Biochemist: A tryptophan stands out on one helix of our target, a PIN domain-containing protein from Actinomycetes. The binder is a 63-residue minibinder.

Target: MSGYVFDTGPLRHFCLSGWLGALKFVVGDAPVFIPESVEQELLLQRGRDPGLSQIFKADWIDVDRSDDLAFLKLFARYEQRLVGKNPQKNRGECGVLALGKARGWTVVIDDGAPRRIAAEEKIEKTGTLGLLCKAVREERLTVEMVESLTDDLLAGEYYLPFGPGEFWAWAKEQGVI

Starting binder: MKKKALKKLEKAIIIIKKKIQDVFEKYGNSKSKKGFRLLKQNLHKAQKAFDKVLKRFLEEIKK

Predicted complex (target, then binder):
Amino acid sequence: MSGYVFDTGPLRHFCLSGWLGALKFVVGDAPVFIPESVEQELLLQRGRDPGLSQIFKADWIDVDRSDDLAFLKLFARYEQRLVGKNPQKNRGECGVLALGKARGWTVVIDDGAPRRIAAEEKIEKTGTLGLLCKAVREERLTVEMVESLTDDLLAGEYYLPFGPGEFWAWAKEQGVI
Amino acid sequence: MKKKALKKLEKAIIIIKKKIQDVFEKYGNSKSKKGFRLLKQNLHKAQKAFDKVLKRFLEEIKK
Repeated sequence: MSGYVFDTGPLRHFCLSGWLGALKFVVGDAPVFIPESVEQELLLQRGRDPGLSQIFKADWIDVDRSDDLAFLKLFARYEQRLVGKNPQKNRGECGVLALGKARGWTVVIDDGAPRRIAAEEKIEKTGTLGLLCKAVREERLTVEMVESLTDDLLAGEYYLPFGPGEFWAWAKEQGVI
Repeated sequence: MKKKALKKLEKAIIIIKKKIQDVFEKYGNSKSKKGFRLLKQNLHKAQKAFDKVLKRFLEEIKK
């Protein structure tokens, strides 16, 4: 069974919107990982957003602490492309891509640049909307519930390609449900 | 009267949504197959109740 590797953004926004348990429900029995780079980002953000502590209490999210040469080479490759000359740019996505490539896990990322790298590197990828649309297609969540959930994500200022109340229309237009 | 009905429906939506979020949290912490099935059944019922109340709220707005 393939596992999932989550970027900081999706995990943070599900947590702060009160929907972290829904994420567990959606991923089911699949193993869930975060790289140390994502762990560090969440630890730094916890000072401002104490609710993020729920992520560290979740026994279904494992921190992958890979330090083998193959992983480190991939991390450096993706760091060169994503961070470049911006020392403030966060490195969570580099770890996500490195684990996806090194372990064959599906990466859960929503930002364009790391998604383009995943495609070029033939790393299996999905995103927040991909997971939710899959749950609707599998009749595990109703479309009305997912629309309410995505409205809560939007209220937390998470970027989605539609506005409040627009998930269903968007999903139909995209042919994903 | 219309304003009262809308506020009542809105409160019901908020309460049901919070209960659904709590059920998901219990689901994530469940270690038993029986506990999991009960939570899944409760979630299904709660989602249907949510959908019904939301539909009535949206219909009331259109009046």

Structural biologist: Every structure and outcome here comes from computed predictions of the interface, not from measurement.

Biochemist: The starting design, our baseline, has no reliable placement on the target, so its Phe24 in helix 1 has no known partners. Does F24I weaken or strengthen binding?

Structural biologist: Neither; predicted binding is steady. The binder remains unplaced, leaving no contacts to interpret, and Phe24 stays.

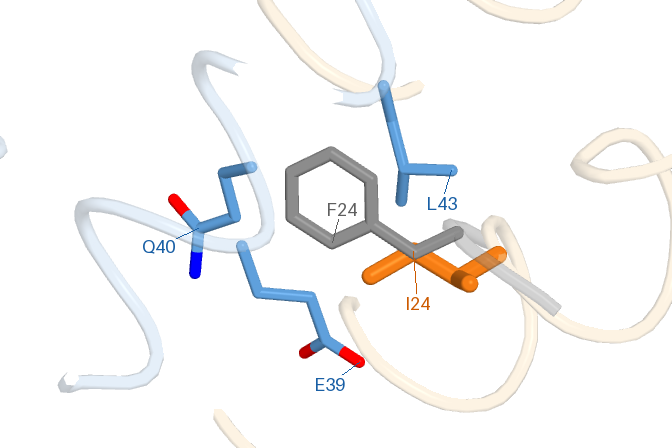
F24I near target Glu39, Gln40 and Leu43, with the old binder overlaid on the new pose, the old side chain gray, the new orange and target residues blue. The close-ups each come from a single predicted structure, whose polar contacts are dashed; a bond that most other predictions lack is treated as absent in the text.

Biochemist: Tyr27, on the same helix, also lacks defined contacts. Would Y27L hurt the binder's grip?

Structural biologist: No, it is expected to hold about level. Trading the ring for leucine still yields no settled pose, so the baseline stands.

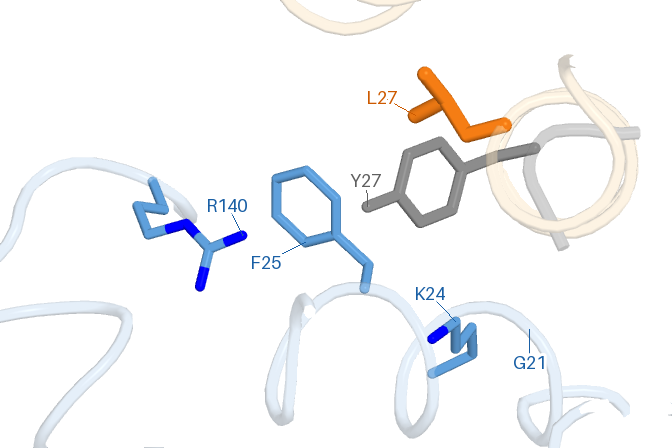
Y27L with target Gly21, Lys24, Phe25 and Arg140.

Biochemist: Binder Gly28, in helix 1, has no assigned partners either. Pick a word for binding with G28A: stronger or weaker?

Structural biologist: Stronger, by a large predicted margin. The binder now docks convincingly, with Ala28 against target Lys24. Alanine favors helices more than glycine does, so it probably steadies this stretch while adding a small packing surface. This becomes the baseline.

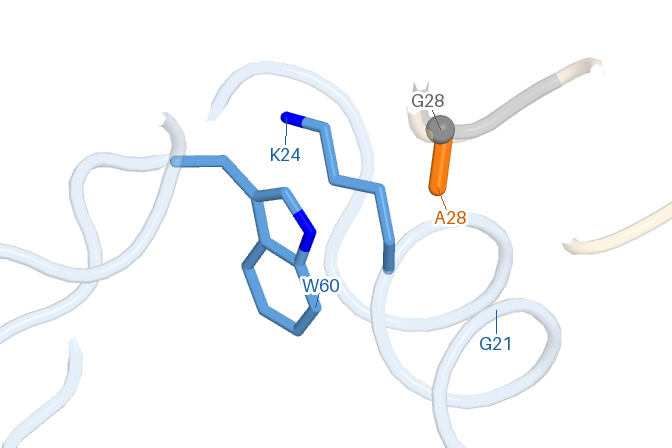
G28A with target Gly21, Lys24 and Trp60.

Biochemist: In binder helix 2, Asp51 hydrogen-bonds to target Thr142 and lies against both it and the similarly charged Glu144. Which way does affinity move with D51I?

Structural biologist: In the prediction, it stays put. Ile51 touches the same neighbors, and relief from repulsion may offset the lost hydrogen bond. Asp51 remains.

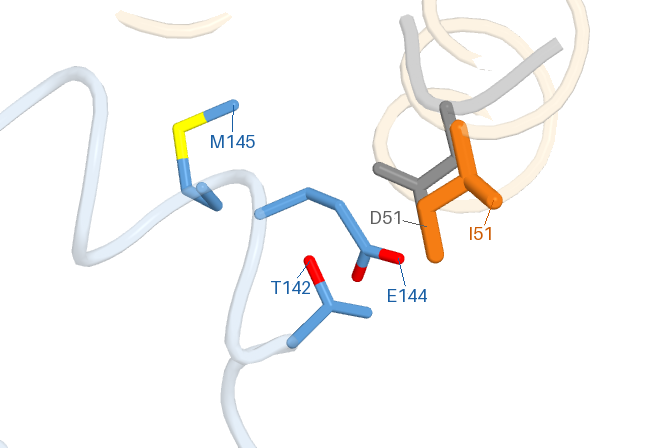
D51I with target Thr142, Glu144 and Met145.

Biochemist: Binder Phe24 now nestles among target Trp19, Gly21, Ala22, Phe25 and Leu141. How would you describe the impact of F24W?

Structural biologist: Most likely very negative, as modelled. The binder loses its defined placement, perhaps because the double ring is too large for that hollow.

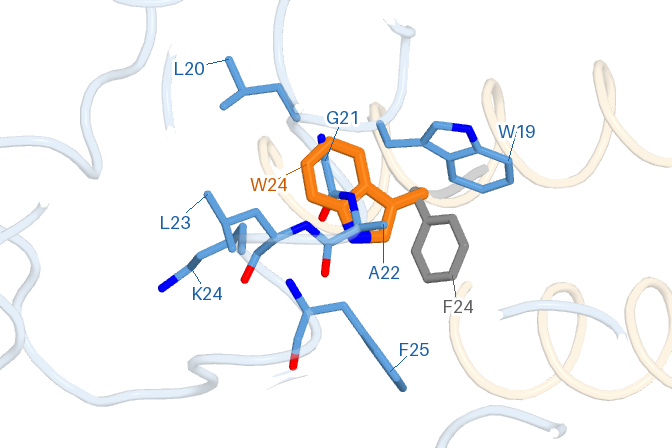
F24W overlaid on the earlier pose, with target Trp19, Gly21, Ala22 and Phe25.

Biochemist: Binder Ala28 rests on target Lys24. Does A28F strengthen or weaken binding?

Structural biologist: It sharply weakens predicted binding, and no dependable pose emerges. I infer that the helix runs too close to the target to admit a ring. Ala28 stays.

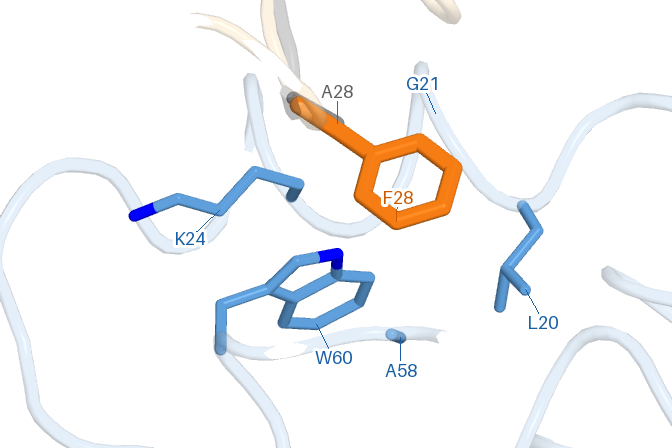
A28F with target Gly21, Lys24, Ala58 and Trp60.

Biochemist: Gln21, in binder helix 1, hydrogen-bonds to the backbone of target Ser17 and touches Gly18 and Trp19, while binder Phe24 fills its hollow. Would Q21S+F24Y hurt the grip?

Structural biologist: Yes, modelled binding is far weaker and the docking becomes uncertain. Serine may fall short of that backbone, and tyrosine brings a hydroxyl into greasy surroundings, but this design cannot separate the two changes.

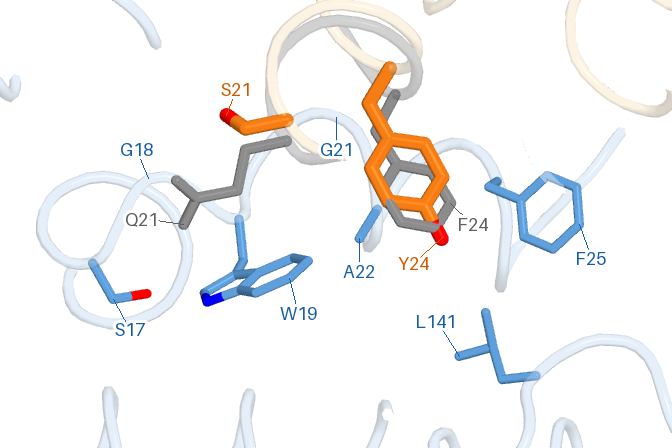
Q21S+F24Y overlaid on the earlier pose, with target Ser17, Gly18, Trp19 and Phe25.

Biochemist: Leu43, in binder helix 2, leans on target Phe25. Is binding stronger or weaker with L43D?

Structural biologist: Much weaker, by prediction, with no trustworthy placement. Aspartate is short and charged, so it probably pays to shed water without covering the ring as leucine does.

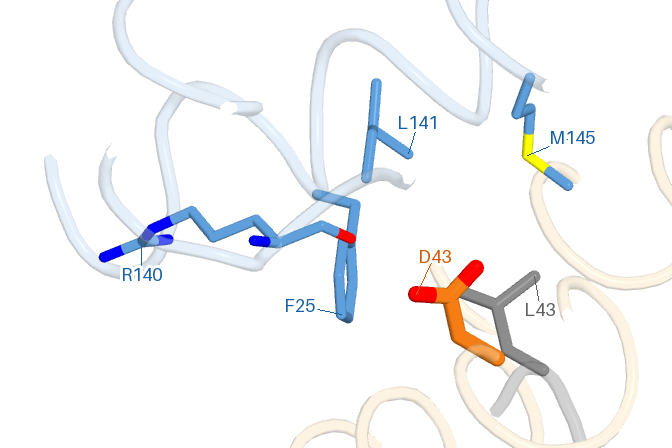
L43D with target Phe25, Arg140, Leu141 and Met145.

Biochemist: Lys17, in binder helix 1, lies along target Trp19, hydrogen-bonds to Ser148 and forms a salt bridge with Asp152. Where does affinity go with K17Y?

Structural biologist: Steeply downward in the computation, and the pose is no longer clear. Lysine seems to suit this spot twice over, offering hydrocarbon to the tryptophan and positive charge to the aspartate. Tyrosine cannot supply that charge.

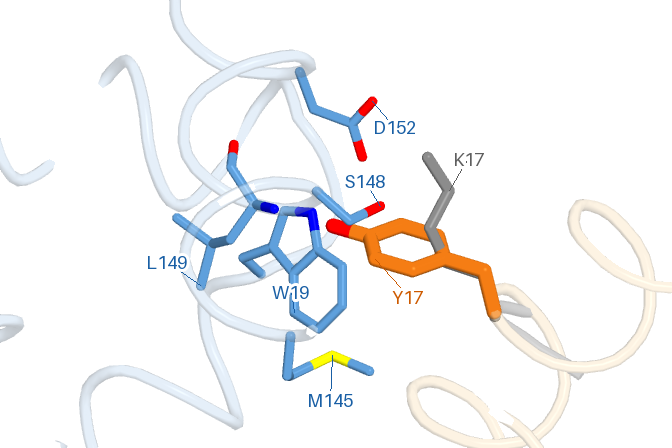
K17Y overlaid on the earlier pose, with target Trp19, Ser148 and Asp152.

Biochemist: The baseline still carries only G28A, with that alanine against target Lys24. What is the impact of A28V?

Structural biologist: Strongly negative, the prediction suggests, with no settled docking. Valine is bulkier and, being branched near the backbone, less comfortable in a helix. Taken with glycine and phenylalanine, it points to a need for something both small and helix-forming.

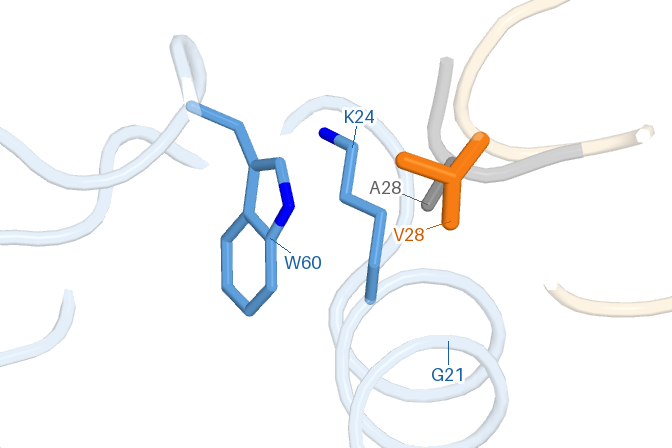
A28V with target Gly21, Lys24 and Trp60.

Biochemist: Back to binder Phe24, among target Trp19, Phe25 and their neighbors. Does F24Y alone weaken or strengthen binding?

Structural biologist: It greatly weakens modelled binding, leaving the placement unresolved. The hydroxyl is thus enough to do harm, plausibly through added length and buried polarity. The effect of Q21S alone remains unknown.

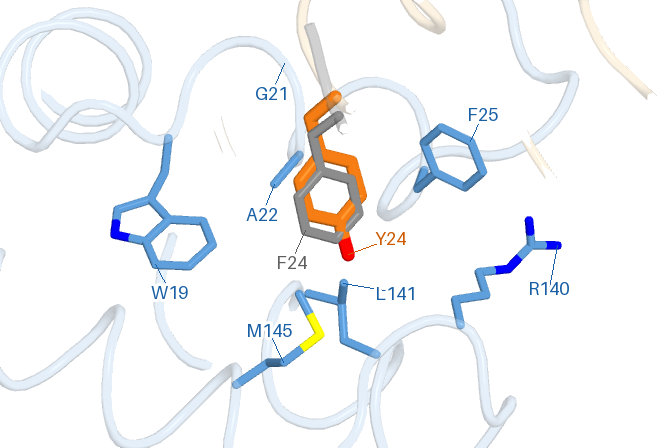
F24Y with target Trp19, Ala22, Phe25 and Leu141.

Biochemist: Lys40, in binder helix 2, only grazes target Phe25. Would K40V hurt the grip?

Structural biologist: No, it is predicted to improve it, and Val40 joins the baseline. Valine also just brushes Phe25, so the contacts don't explain the gain. Removing a charge beside a nonpolar patch might help.

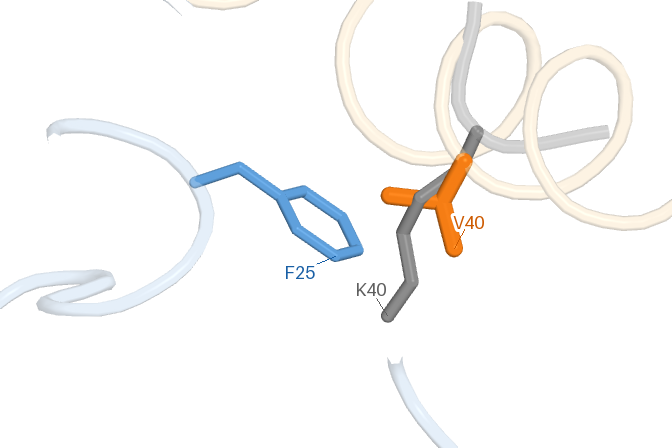
K40V with target Phe25.

Biochemist: Further along that helix, Phe50 covers target Glu144, Met145 and Ser148. Stronger or weaker with F50R?

Structural biologist: Far weaker, as computed, and without a reliable pose. Although arginine could in principle pair with Glu144, nonpolar packing over Met145 apparently matters more. Phe50 stays.

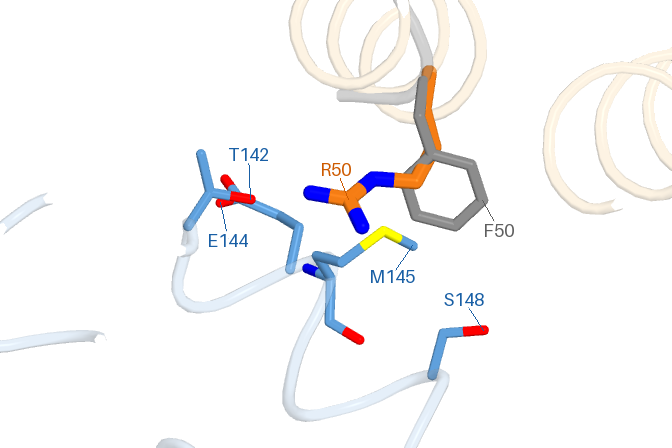
F50R overlaid on the earlier pose, with target Glu144, Met145 and Ser148.

Biochemist: Binder Gln21 meets target Ser17, Gly18 and Trp19, and binder Leu43 meets target Phe25. Which direction does affinity take with Q21K+L43F?

Structural biologist: Predicted affinity falls a long way. Lys21 keeps the glutamine's contacts and adds a salt bridge to target Asp152, while Phe43 touches target Phe25 and Leu141. Elsewhere, though, binder Glu25 loses its hydrogen bond to target Gln54, and binder Gln47 comes off target Met145. The helices may shift unfavorably, but neither change can be singled out, and neither is kept.

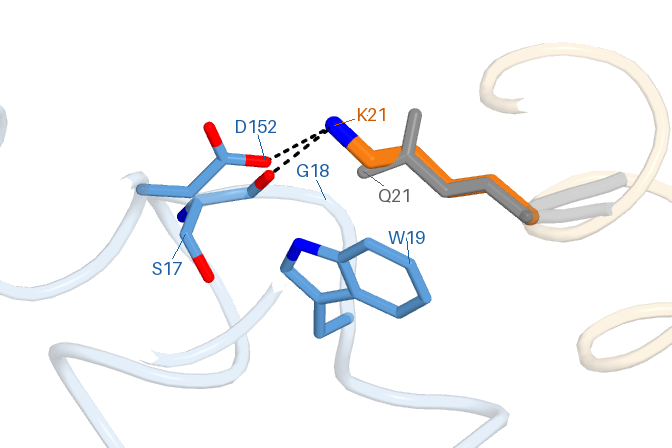
Q21K with target Ser17, Gly18, Trp19 and Asp152.

Biochemist: Binder Phe24 still contacts target Trp19, Gly21, Ala22, Phe25 and Leu141. How would you describe the effect of F24L?

Structural biologist: Positive, most likely; modelled binding improves and Leu24 enters the baseline. It gives up Leu141 but keeps the other partners. Given the tryptophan and tyrosine results, a compact nonpolar side chain probably seats more easily. Isoleucine appears only in a binder that was already unplaced, so it isn't a fair comparison.

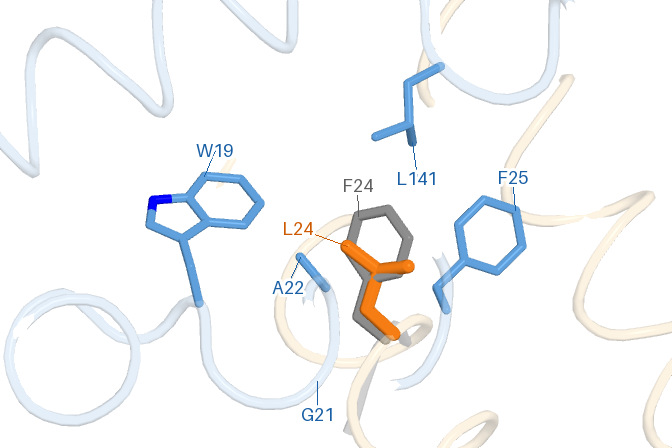
F24L with target Trp19, Gly21, Ala22, Phe25 and Leu141.

Biochemist: Binder Leu24 now sits against target Trp19, Gly21, Ala22 and Phe25. Does L24Q weaken or strengthen binding?

Structural biologist: It is predicted to weaken it severely, with no convincing docking. Glutamine is close to leucine in size, so burying its polar amide is the likely problem. Leu24 stays.

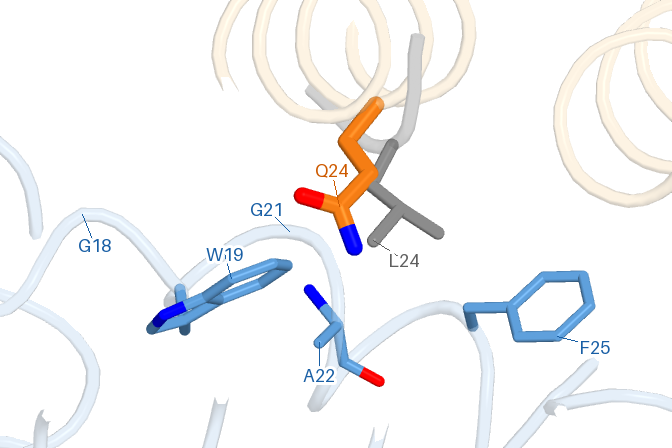
L24Q overlaid on the earlier pose, with target Trp19, Gly21, Ala22 and Phe25.

Biochemist: Binder Tyr27 lies on target Lys24 and Phe25, while Phe36, in binder helix 2, has no consistent target partner. Would Y27W+F36K hurt the grip?

Structural biologist: No, the computed grip improves, and both changes join the baseline. Trp27 keeps those contacts and reaches target Gly28, while Lys36 forms a salt bridge with target Asp29. Binder Asn29 gains a hydrogen bond to the backbone of target Asp59, although binder Lys31 loses its salt bridge to that residue and binder Glu25 its bond to target Gln54. The broader ring, the new charge pair or both could be responsible.

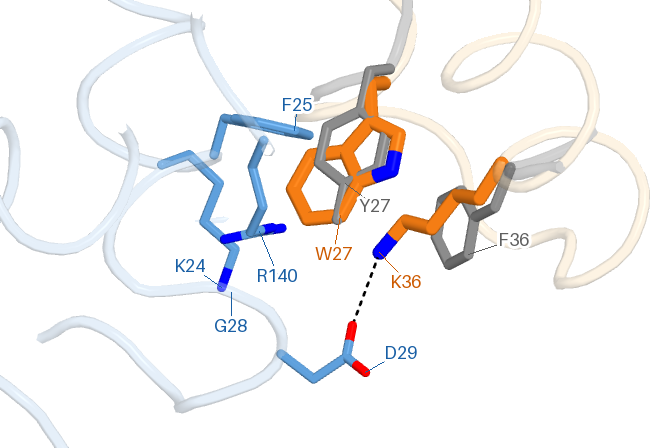
Y27W+F36K with target Lys24, Phe25, Gly28 and Asp29.

Biochemist: In this baseline, binder Asp51 still bonds to target Thr142, close to Glu144. Is binding stronger or weaker with D51I here?

Structural biologist: Neither; the predictions are about equal. Ile51 rests on both residues, shedding the hydrogen bond and the repulsion, while binder Gln47 gains a hydrogen bond to Thr142. These effects may balance, and Asp51 is retained.

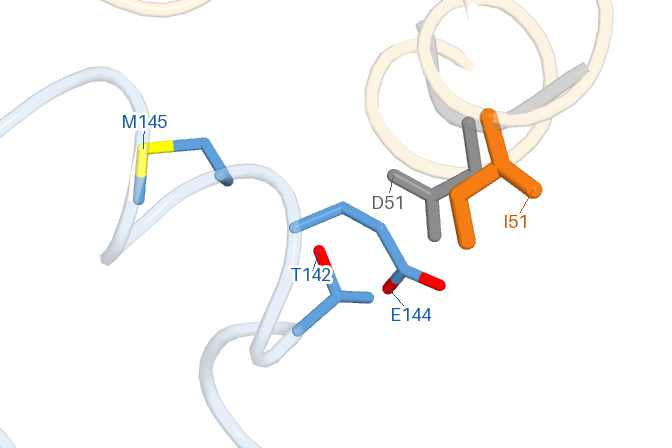
D51I with target Thr142, Glu144 and Met145.

Biochemist: Which design comes out best overall?

Structural biologist: The one with F24L+Y27W+G28A+F36K+K40V. It has a confidently modelled interface and is predicted to bind far better than the start.

Its sequence: MKKKALKKLEKAIIIIKKKIQDVLEKWANSKSKKGKRLLVQNLHKAQKAFDKVLKRFLEEIKK

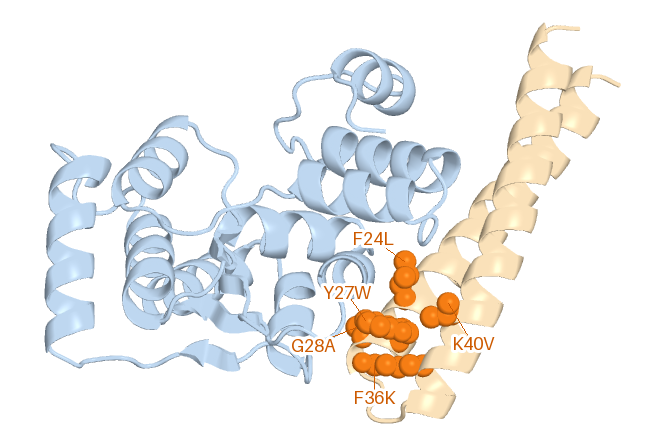
The final complex, with the target pale blue, the binder pale orange and side chains that differ from the start as orange spheres.

Biochemist: So what does this target want from a binder?

Structural biologist: The predictions favor two helices covering target Trp19, Phe25 and Met145. On binder helix 1, that means compact, nonpolar Leu24 at the center, Ile20 alongside, and small, helix-forming Ala28 against target Lys24 and Trp60. On helix 2, nonpolar Leu43 and Phe50 cover target Phe25 and Met145 respectively.

Around that core, they favor binder Lys17 pairing with target Asp152, with binder Gln21 and Gln47 hydrogen-bonding to the target's backbone. Binder Trp27 and Lys36 help as a pair, Val40 helps for unclear reasons, and position 51 accepts aspartate or isoleucine.

They argue against glycine or bulk at binder position 28, polar groups or oversized rings at 24, charge in place of Leu43 or Phe50, and trading Lys17 for an aromatic. A new salt bridge does not guarantee better predicted binding, so each change has to be judged across the whole interface.